Sequence Changes in a Nanobody Against a Barstar-Domain Protein

The target is a Barstar (barnase inhibitor) domain-containing protein from Bacillota.

Target sequence: MEERQIVLDFTGCKYITEVHWRIRDTFHFPGFYGENLDALWDMGCDYIGSWKPETTTAIIIRGVYQLPKDIREYFLDKIMGVFYDIENFYKDFKIKVRFKIKD

Starting nanobody, numbered sequentially along its chain: EVQLQESGGGLVQAGGSLRLSCAASGSVSSNAKRGWYRQAPGKQREVVAVILSGGNTNYVDSVKGRFTISRDNAKNTVYLQMNSLKPEDTAVYYCNVVKSPGGDNSEWGKGTLVTVSS

A model of the two together, with the target as the first chain:
């Protein structure tokens, strides 16, 4: 069984732009990353779509409870929505990714 | 309003080849993710192949090794080269941009009919 883990940690973030910076750095997005939901979908799809088939990857998300309330709500509603959309998009192509919050 | 024109469909014998084209208007970014989809009578529309903004491609298993998606950014056109065609490939083929499912609904064009006879 081959499972890869990538940790996306938001501990210490105070602003939404820092959340985007952690995502950019963890997923190695190019510096022109636009820090919005459309950019996240676009670059997230490209990042995950470059993976070799038949490898299962878990993206472990930490530090969500520590986010300021307004940012935490936006993250859970909008950013996680994009992550789940990417997860679902790739299931037709045998690229297995799961986004898991572990606070 | 998205303006996409599919072309290149037709009647072909099993084992044959066709090349589909999808020309997009200038309002569609040349590096937008694009996909080919197909719908056989009585079935749901299904994805066939996608080309990502960075140029990587993904195929469903039923067409992998037989179909090739490619893009000409200068012409804002995406192609689907279909080789070793089978009667099971008979469908109306559509192209569209790939958008987040939680965003705006995609507009579908008329499609182009591919009929593969035995």
């Amino acid at each position: 069984m081959e499972e890869r883990q990538i940790v996306l940690d938001f501990t210490g973030c105070k602003y939404i732009t820092e959340v985007h910076w952690r995502i950019r750095d963890t997923f190695h997005f190019p510096g022109f990353y636009g820090e919005n939901l459309d950019a996240l979908w676009d670059m997230g799809c490209d990042y995950i779509g470059s993976w070799k088939p038949e490898t299962t990857t878990a993206i472990i998300i930490r530090g969500v409870y520590q986010l300021p309330k307004d940012i935490r709500e936006y993250f859970l509603d909008k950013i996680m929505g994009v992550f789940y959309d990417i997860e679902n998009f790739y299931k037709d192509f045998k690229i297995k990714v799961r986004f898991k919050i572990k606070d | 309003e998205v303006q996409l024109q599919e072309s290149g469909g037709g009647l072909v014998q099993a084992g044959g080849s066709l090349r589909l084209s999808c020309a997009a208007s200038g309002s569609v970014s040349s590096n937008a993710k694009r996909g080919w989809y197909r719908q056989a009578p009585g079935k749901q529309r299904e994805v066939v192949a996608v080309i990502l903004s960075g140029g990587n491609t993904n195929y469903v298993d039923s067409v992998k090794g037989r179909f090739t998606i490619s893009r000409d950014n200068a012409k804002n056109t995406v192609y689907l080269q279909m080789n070793s065609l089978k009667p099971e490939d008979t469908a109306v083929y559509y192209c569209n941009v790939v958008k987040s499912p939680g965003g705006d609904n995609s507009e579908w064009g008329k499609g182009t009919l591919v009929t593969v006879s035995s």

Structures and binding effects alike are computed here, not measured, and any of them could be wrong.

The first variant is K33R + S100A + P101L, with one mutation in CDR1 of the binder and two in CDR3. Lys33 forms salt bridges with the target's Asp42 and Asp46, and its side chain hydrogen-bonds to the backbone of Asp42. Ser100 packs against the target's Trp41 and hydrogen-bonds to Asp85, and Pro101 lies against the same two residues. With K33R + S100A + P101L in place, the target is predicted to be engaged far worse than by the starting design, which remains the current lead. The model settles on no reliable placement, so there are no new contacts to read. Alanine cannot replace the serine hydroxyl, which may contribute, but the three effects are not separated.

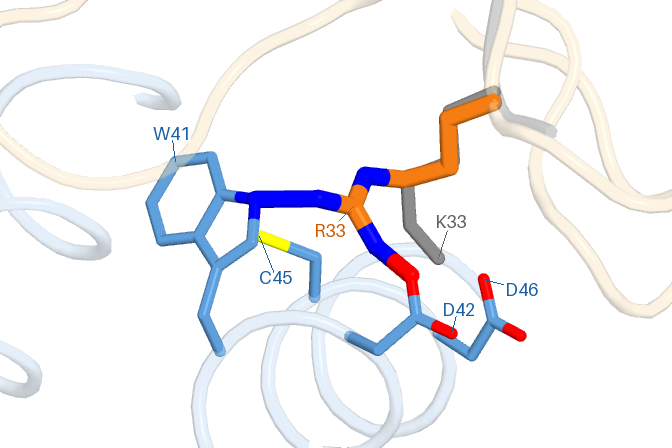
K33R, with the target's Trp41, Asp42, Cys45 and Asp46; the old side chain is gray, the new one orange and the target's residues blue. Here and below, any dashes link polar atoms that lie close in one sampled model; the text goes by what most predictions agree on, which may be fewer bonds.

The next variant is K99Y, in CDR3. Lys99 only grazes the target's Trp41. With K99Y in place, the binder is predicted to underperform the current lead by a wide margin, and the lead is unchanged. Again no dependable pose emerges. So slight a contact does not explain so large a drop; losing a positive charge near an acidic surface may play a part.

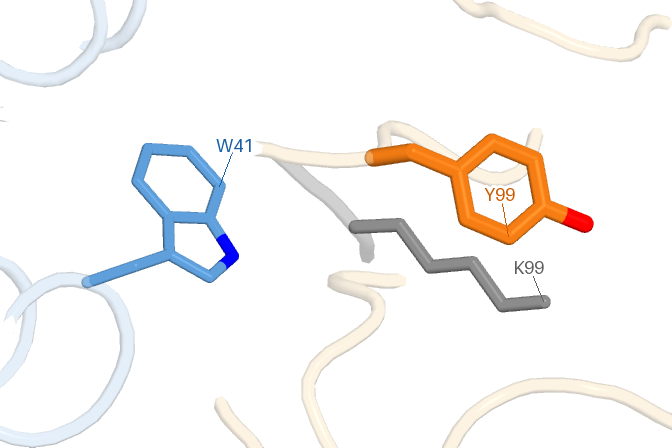
K99Y, with the target's Trp41.

L52P + P101I + G102A follows. Leu52, in CDR2, packs against the target's Asp46 and Gly49; Pro101 touches Trp41 and Asp85, and Gly102 makes marginal contact with Asp85. Against the target, the L52P + P101I + G102A variant is predicted to perform far worse than the current lead, which stays in place. The binding pose is not resolved with any confidence. Proline restricts the backbone, which may disturb CDR2, though this variant cannot single out L52P.

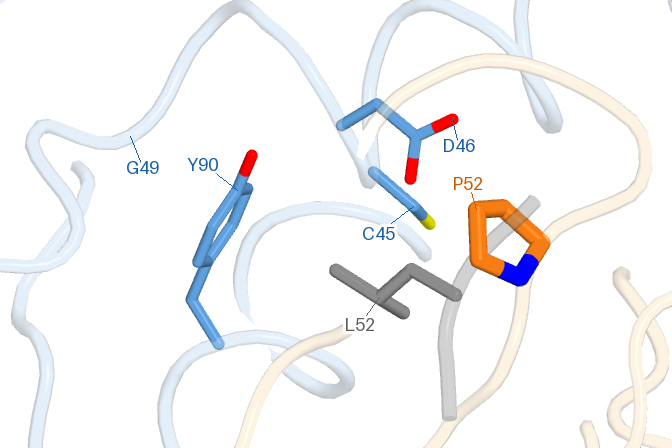
L52P, with the target's Cys45, Asp46, Gly49 and Tyr90.

S53L + V98A + P101L changes one CDR2 and two CDR3 residues. Ser53 hydrogen-bonds to the target's Asp42 and, through its backbone, to Asp46. Val98 packs against Phe89, and Pro101 against Trp41 and Asp85. With S53L + V98A + P101L in place, the target is predicted to be engaged worse than by the current lead, which is kept. Leu53 retains the backbone bond and packs on Asp46, Ala98 still meets Phe89, and Leu101 has only a backbone hydrogen bond to Asp85. Lys33 also loses its salt bridge with Asp46. Leucine cannot supply the side-chain hydrogen bond to Asp42, a likely part of the cost.

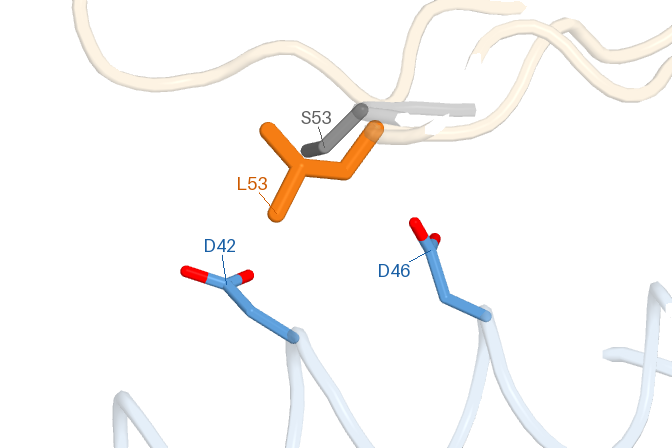
S53L, with the target's Asp42 and Asp46.

L52P is then tested alone, removing the packing of Leu52 on the target's Asp46 and Gly49. With L52P in place, the binder is predicted to underperform the current lead by a wide margin, so the lead stands. No trustworthy pose is found. With no other mutation present, the loss belongs to proline itself, probably through its rigid backbone.

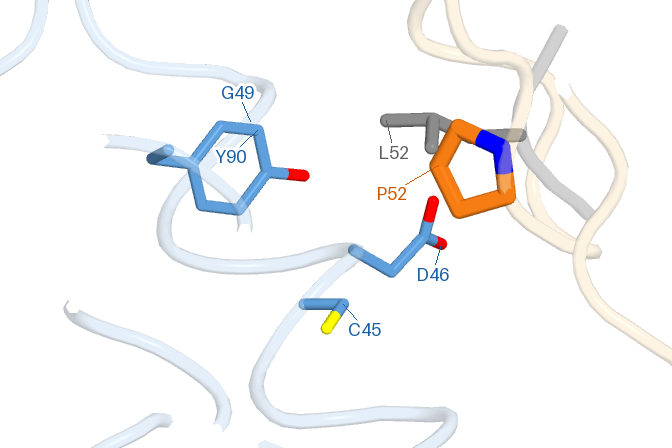
L52P as a single mutation, with the target's Cys45, Asp46, Gly49 and Tyr90.

K33M + Y59L + S100H exchanges the charged Lys33, with its bonds to the target's Asp42 and Asp46; Tyr59 in CDR2, which merely brushes Phe93; and Ser100, which touches Trp41 and Asp85. Against the target, the K33M + Y59L + S100H variant is predicted to perform better than the current lead, and it becomes the new lead. Met33 packs on Trp41 and Cys45, Leu59 still only brushes Phe93, and His100 reaches Trp41, Val82 and Asp85, keeping a hydrogen bond to Asp85. The larger, aromatic histidine may help by covering more of the target, but the mutations are not separated.

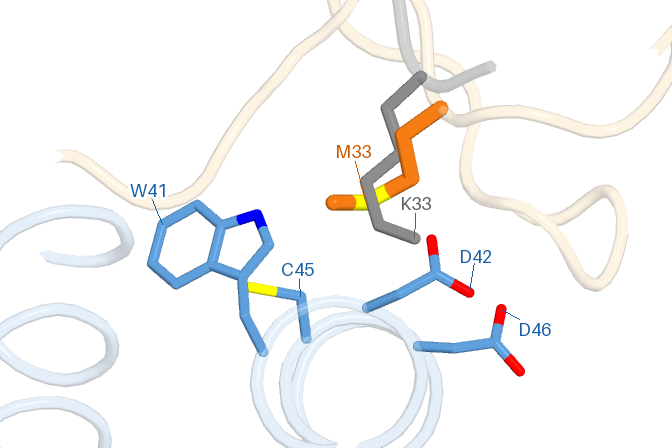
K33M, with the target's Trp41, Asp42, Cys45 and Asp46.

S53R + V98A + G102S starts from that lead. Ser53 hydrogen-bonds to the target's Asp42, Val98 packs on Phe89 and bonds through its backbone to Trp41, and Gly102 is at the edge of contact with Asp85. With S53R + V98A + G102S in place, the target is predicted to be engaged worse than by the current lead, which is retained. Arg53 gains a salt bridge with Asp42 and Ser102 hydrogen-bonds to Asp85, but Ala98 loses Phe89 and His100 shifts from Val82 and Asp85 to Asp38. The smaller alanine's lost packing may outweigh the added polar contacts.

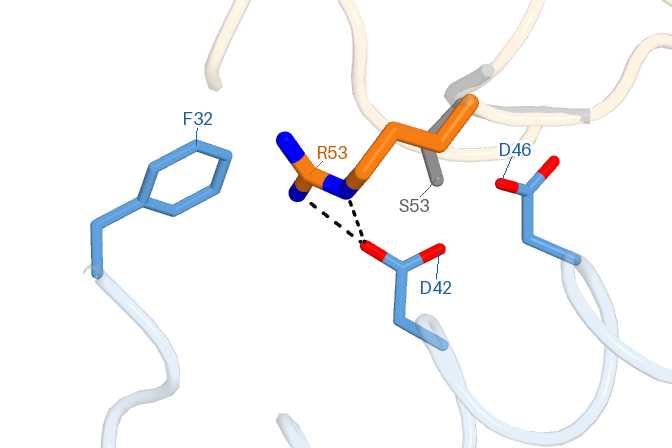
S53R, with the target's Phe32, Asp42 and Asp46.

N31D + L52A + S53T alters Asn31 in CDR1, which has no steady target contact; Leu52, which packs on the target's Asp46 and Gly49; and Ser53, which hydrogen-bonds to Asp42. With N31D + L52A + S53T in place, the binder is predicted to outperform the current lead, and it takes over as lead. Asp31 remains without steady contact, Ala52 packs only on Asp46, and Thr53 lightly touches Asp42 and Asp46. The binder's Asn56 gains a hydrogen bond to Asp46. That polar contact may help, though the contacts as a whole do not clearly explain the gain.

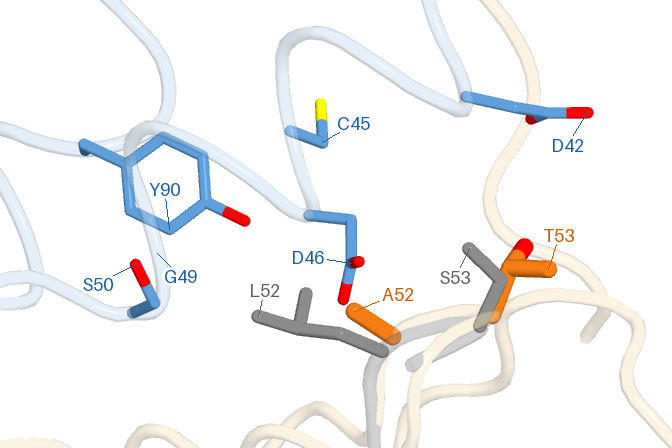
L52A and S53T, with the target's Asp42, Cys45, Asp46, Gly49, Ser50 and Tyr90.

V50F + N58I + H100W enlarges Val50 in CDR2, which packs on the target's Phe89 and Phe93. It also replaces Asn58, whose side chain hydrogen-bonds to the backbone of Gly49, and His100, which contacts Trp41, Val82 and Asp85. Against the target, the V50F + N58I + H100W variant is predicted to perform far worse than the current lead, which is unchanged. Phe50 adds Tyr90 and Trp100 adds Leu37, while Ile58 still packs on Phe93. Isoleucine, however, cannot make asparagine's side-chain hydrogen bond, a plausible part of the loss.

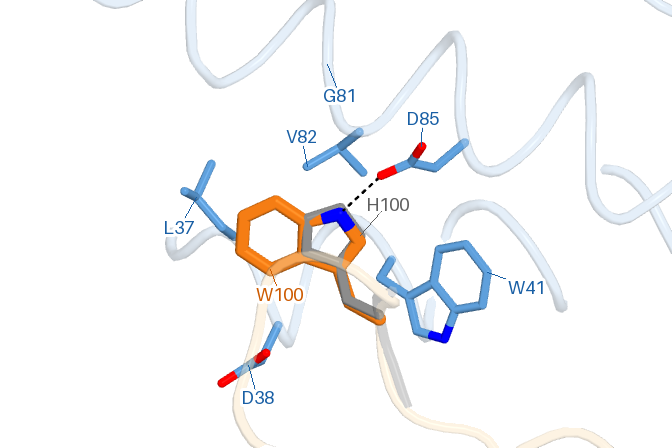
H100W, with the target's Leu37, Asp38, Trp41, Gly81, Val82 and Asp85.

M33P + H100L + P101K replaces Met33, which packs on the target's Cys45 and Phe89; His100, on Trp41, Val82 and Asp85; and Pro101, on Trp41 and Asp85. With M33P + H100L + P101K in place, the target is predicted to be engaged far worse than by the current lead, which is kept. The model offers no firm pose. Leucine cannot form histidine's side-chain hydrogen bond to Asp85, but blame cannot be assigned among the three.

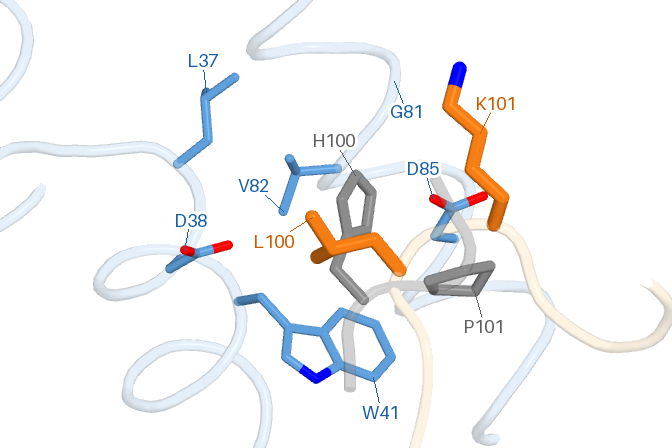
H100L and P101K, with the target's Leu37, Asp38, Trp41, Gly81, Val82 and Asp85.

A52R + V98W + G102K puts larger side chains at Ala52, which packs on the target's Asp46; Val98, on Phe89; and Gly102, at the margin of Asp85. With A52R + V98W + G102K in place, the binder is predicted to underperform the current lead by a wide margin, and the lead holds. Arg52 gains a salt bridge with Asp46, Trp98 packs on Trp41 and Phe89, and Lys102 adds little. Meanwhile Gly54 and Asn56 lose their hydrogen bonds to Asp46. The added bulk may displace these neighbors.

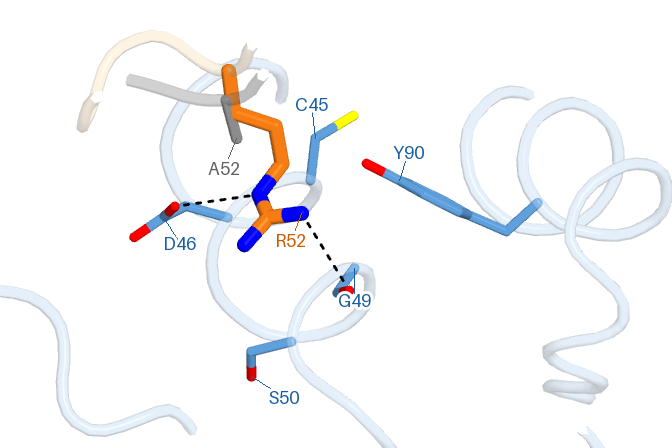
A52R, with the target's Cys45, Asp46, Gly49, Ser50 and Tyr90.

L59I is a single CDR2 mutation at a residue that barely meets the target's Phe93. Against the target, the L59I variant is predicted to perform on par with the current lead, which is not replaced. Ile59 makes the same faint contact, as expected for two hydrophobic side chains of equal size.

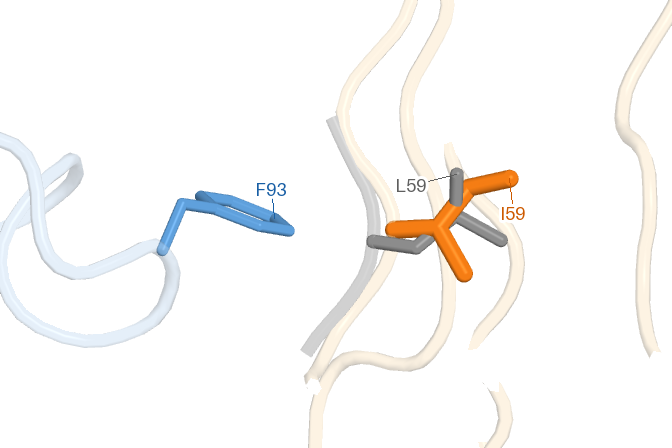
L59I, with the target's Phe93.

T57S + N58W + L59M changes three neighbors in CDR2. Thr57 lies at the fringe of the target's Gly49, Asn58 hydrogen-bonds to the Gly49 backbone and packs on Phe93, and Leu59 hardly reaches Phe93. With T57S + N58W + L59M in place, the target is predicted to be engaged far worse than by the current lead, which remains. Ser57 loses its contact and Met59 changes nothing visible. Trp58 packs on Trp51, Phe89 and Phe93 but gives up the hydrogen bond to Gly49, and Val98 loses Phe89. Tryptophan's size may crowd the surrounding contacts.

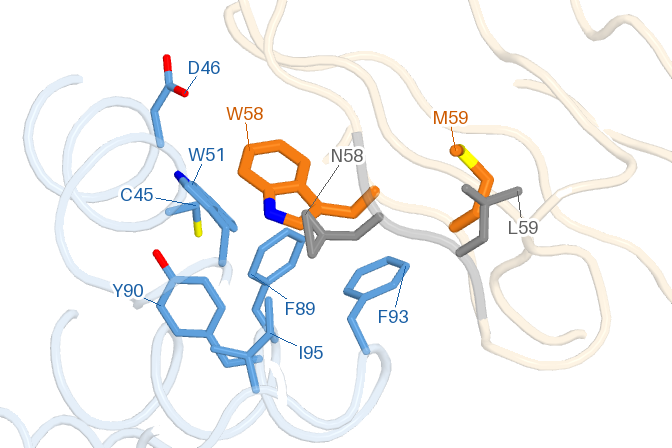
N58W and L59M, with the target's Cys45, Asp46, Trp51, Phe89, Tyr90, Phe93 and Ile95.

G54L + G55I + K99D fills two CDR2 glycines and reverses a CDR3 charge. Gly54 bonds through its backbone to the target's Asp46, Gly55 skims Asp46, and Lys99 skims Trp41. With G54L + G55I + K99D in place, the binder is predicted to underperform the current lead by a wide margin, so the lead persists. No reliable pose results. A new negative charge near the target's acidic residues may be unfavorable, but the glycine changes could matter as much.

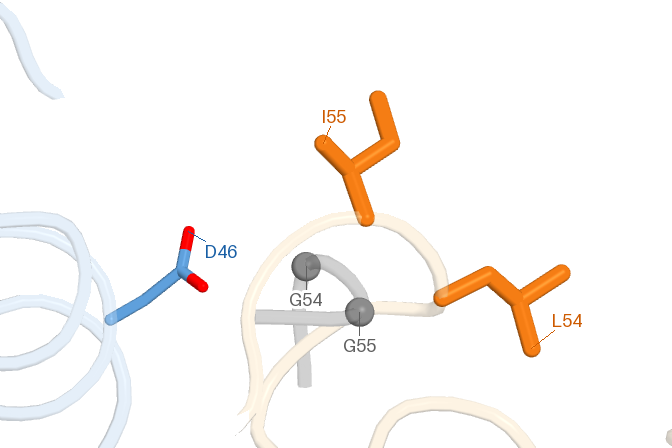
G54L and G55I, laid onto the earlier design's pose, with the target's Asp46.

P101K now appears alone, replacing a proline that packs on the target's Trp41 and Asp85. Against the target, the P101K variant is predicted to perform better than the current lead, and it becomes the new lead. Lys101 packs on Asp85 and adds a backbone hydrogen bond to it. His100 exchanges its hydrogen bond to Asp85 for one to Asp38 and also packs on Leu37. A positive side chain plausibly suits the acidic Asp85.

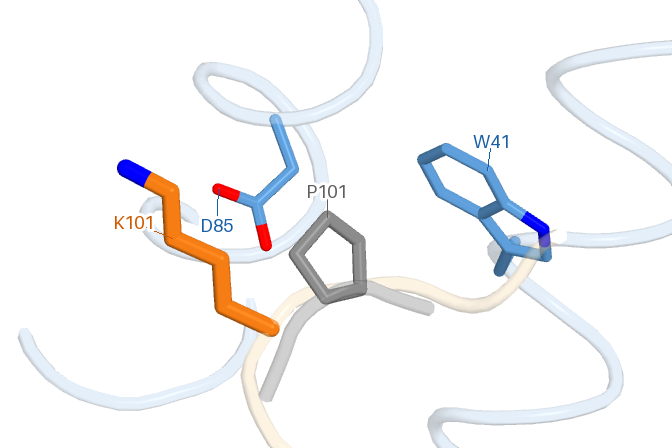
P101K, with the target's Trp41 and Asp85.

T53E + N56T + G102I alters Thr53, which packs on the target's Asp42; Asn56, on Ser50; and Gly102, which has no steady contact. With T53E + N56T + G102I in place, the target is predicted to be engaged worse than by the current lead, which is retained. Thr56 gains several hydrogen bonds to Asp46, Ile102 stays out of contact, and Glu53 still packs on Asp42. Placing glutamate against an aspartate likely brings charge repulsion, which may offset the gains.

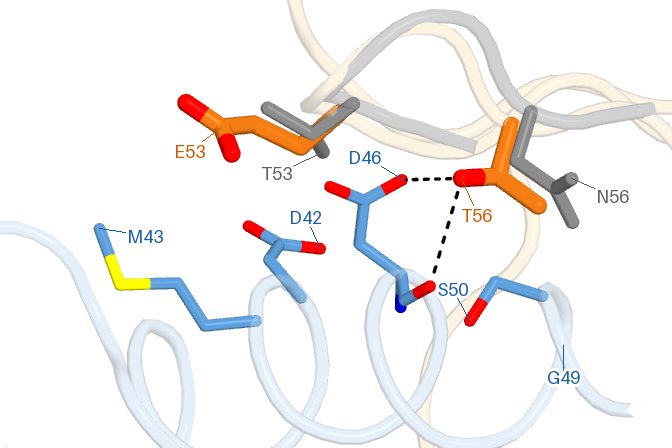
N56T and T53E, with the target's Asp42, Met43, Asp46, Gly49 and Ser50.

K101N tests the lysine that packs on the target's Asp85 and bonds to it through its backbone. With K101N in place, the binder is predicted to match the current lead, which is kept. Asn101 preserves both contacts and adds a side-chain hydrogen bond to Asp85. That bond may compensate for the lost positive charge.

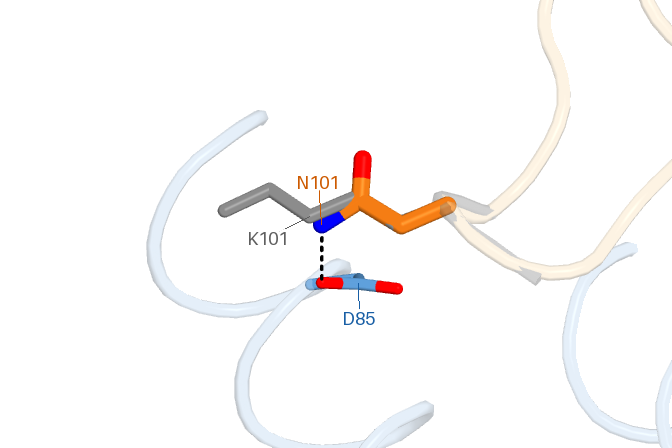
K101N, with the target's Asp85.

G54N + V98L + K101G changes Gly54, which bonds through its backbone to the target's Asp46; Val98, on Phe89; and Lys101, on Asp85. Against the target, the G54N + V98L + K101G variant is predicted to perform worse than the current lead, which stays. Asn54 hydrogen-bonds to the backbone of Ser50 instead of reaching Asp46, Leu98 adds Cys45, and Gly101 has no steady contact. Glycine has no side chain to offer Asp85, a likely part of the loss.

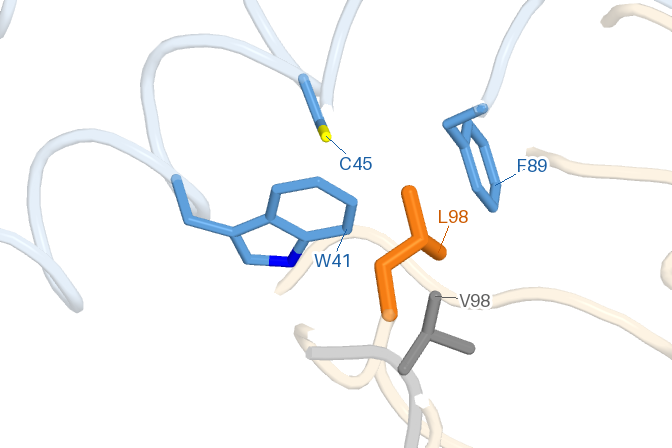
V98L, with the target's Trp41, Cys45 and Phe89.

The best design overall is therefore the P101K variant, which also carries K33M + Y59L + S100H and N31D + L52A + S53T. It is predicted to bind far better than the starting design.

Final nanobody sequence: EVQLQESGGGLVQAGGSLRLSCAASGSVSSDAMRGWYRQAPGKQREVVAVIATGGNTNLVDSVKGRFTISRDNAKNTVYLQMNSLKPEDTAVYYCNVVKHKGGDNSEWGKGTLVTVSS

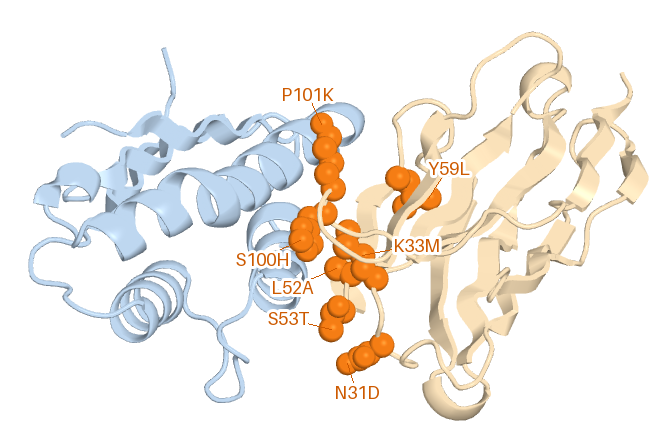
The whole final complex, with the target pale blue, the binder pale orange and the side chains that differ from the start shown as orange spheres.

The predictions favor a binder that combines hydrophobic packing with polar contacts to the target's acidic helices. Position 33 does well with methionine against Trp41, Cys45 and Phe89, and position 100 with histidine among Leu37, Asp38, Trp41, Val82 and Asp85, although both arrived together with another mutation. Position 101 favors a polar side chain beside Asp85: lysine gains on its own, and asparagine equals it. Position 98 is best left as valine on Phe89, since alanine, leucine and tryptophan all appear only in weaker combinations. In CDR2, position 52 should avoid proline, the clearest single loss there; small alanine is compatible with a good interface, whereas arginine occurs in a much weaker combination. Position 53 suits a small hydroxyl side chain near Asp42, with leucine, arginine and glutamate all found in weaker variants. Asn58, which bonds to the Gly49 backbone and packs on Phe93, and Gly54, which bonds to Asp46, are also better kept, though their replacements were never tested alone. Lys99 is worth keeping despite its slight contact, as tyrosine alone is predicted to be costly. Position 59 tolerates leucine or isoleucine equally. Val47, Val50 and Val60 supply packing around Phe93, and Asp61 pairs with the target's Lys94; of these, only Val50 was varied, and only in company. Above all, a new contact is no guarantee of a predicted gain: several weaker variants add salt bridges, hydrogen bonds or aromatic packing while disturbing the contacts around them.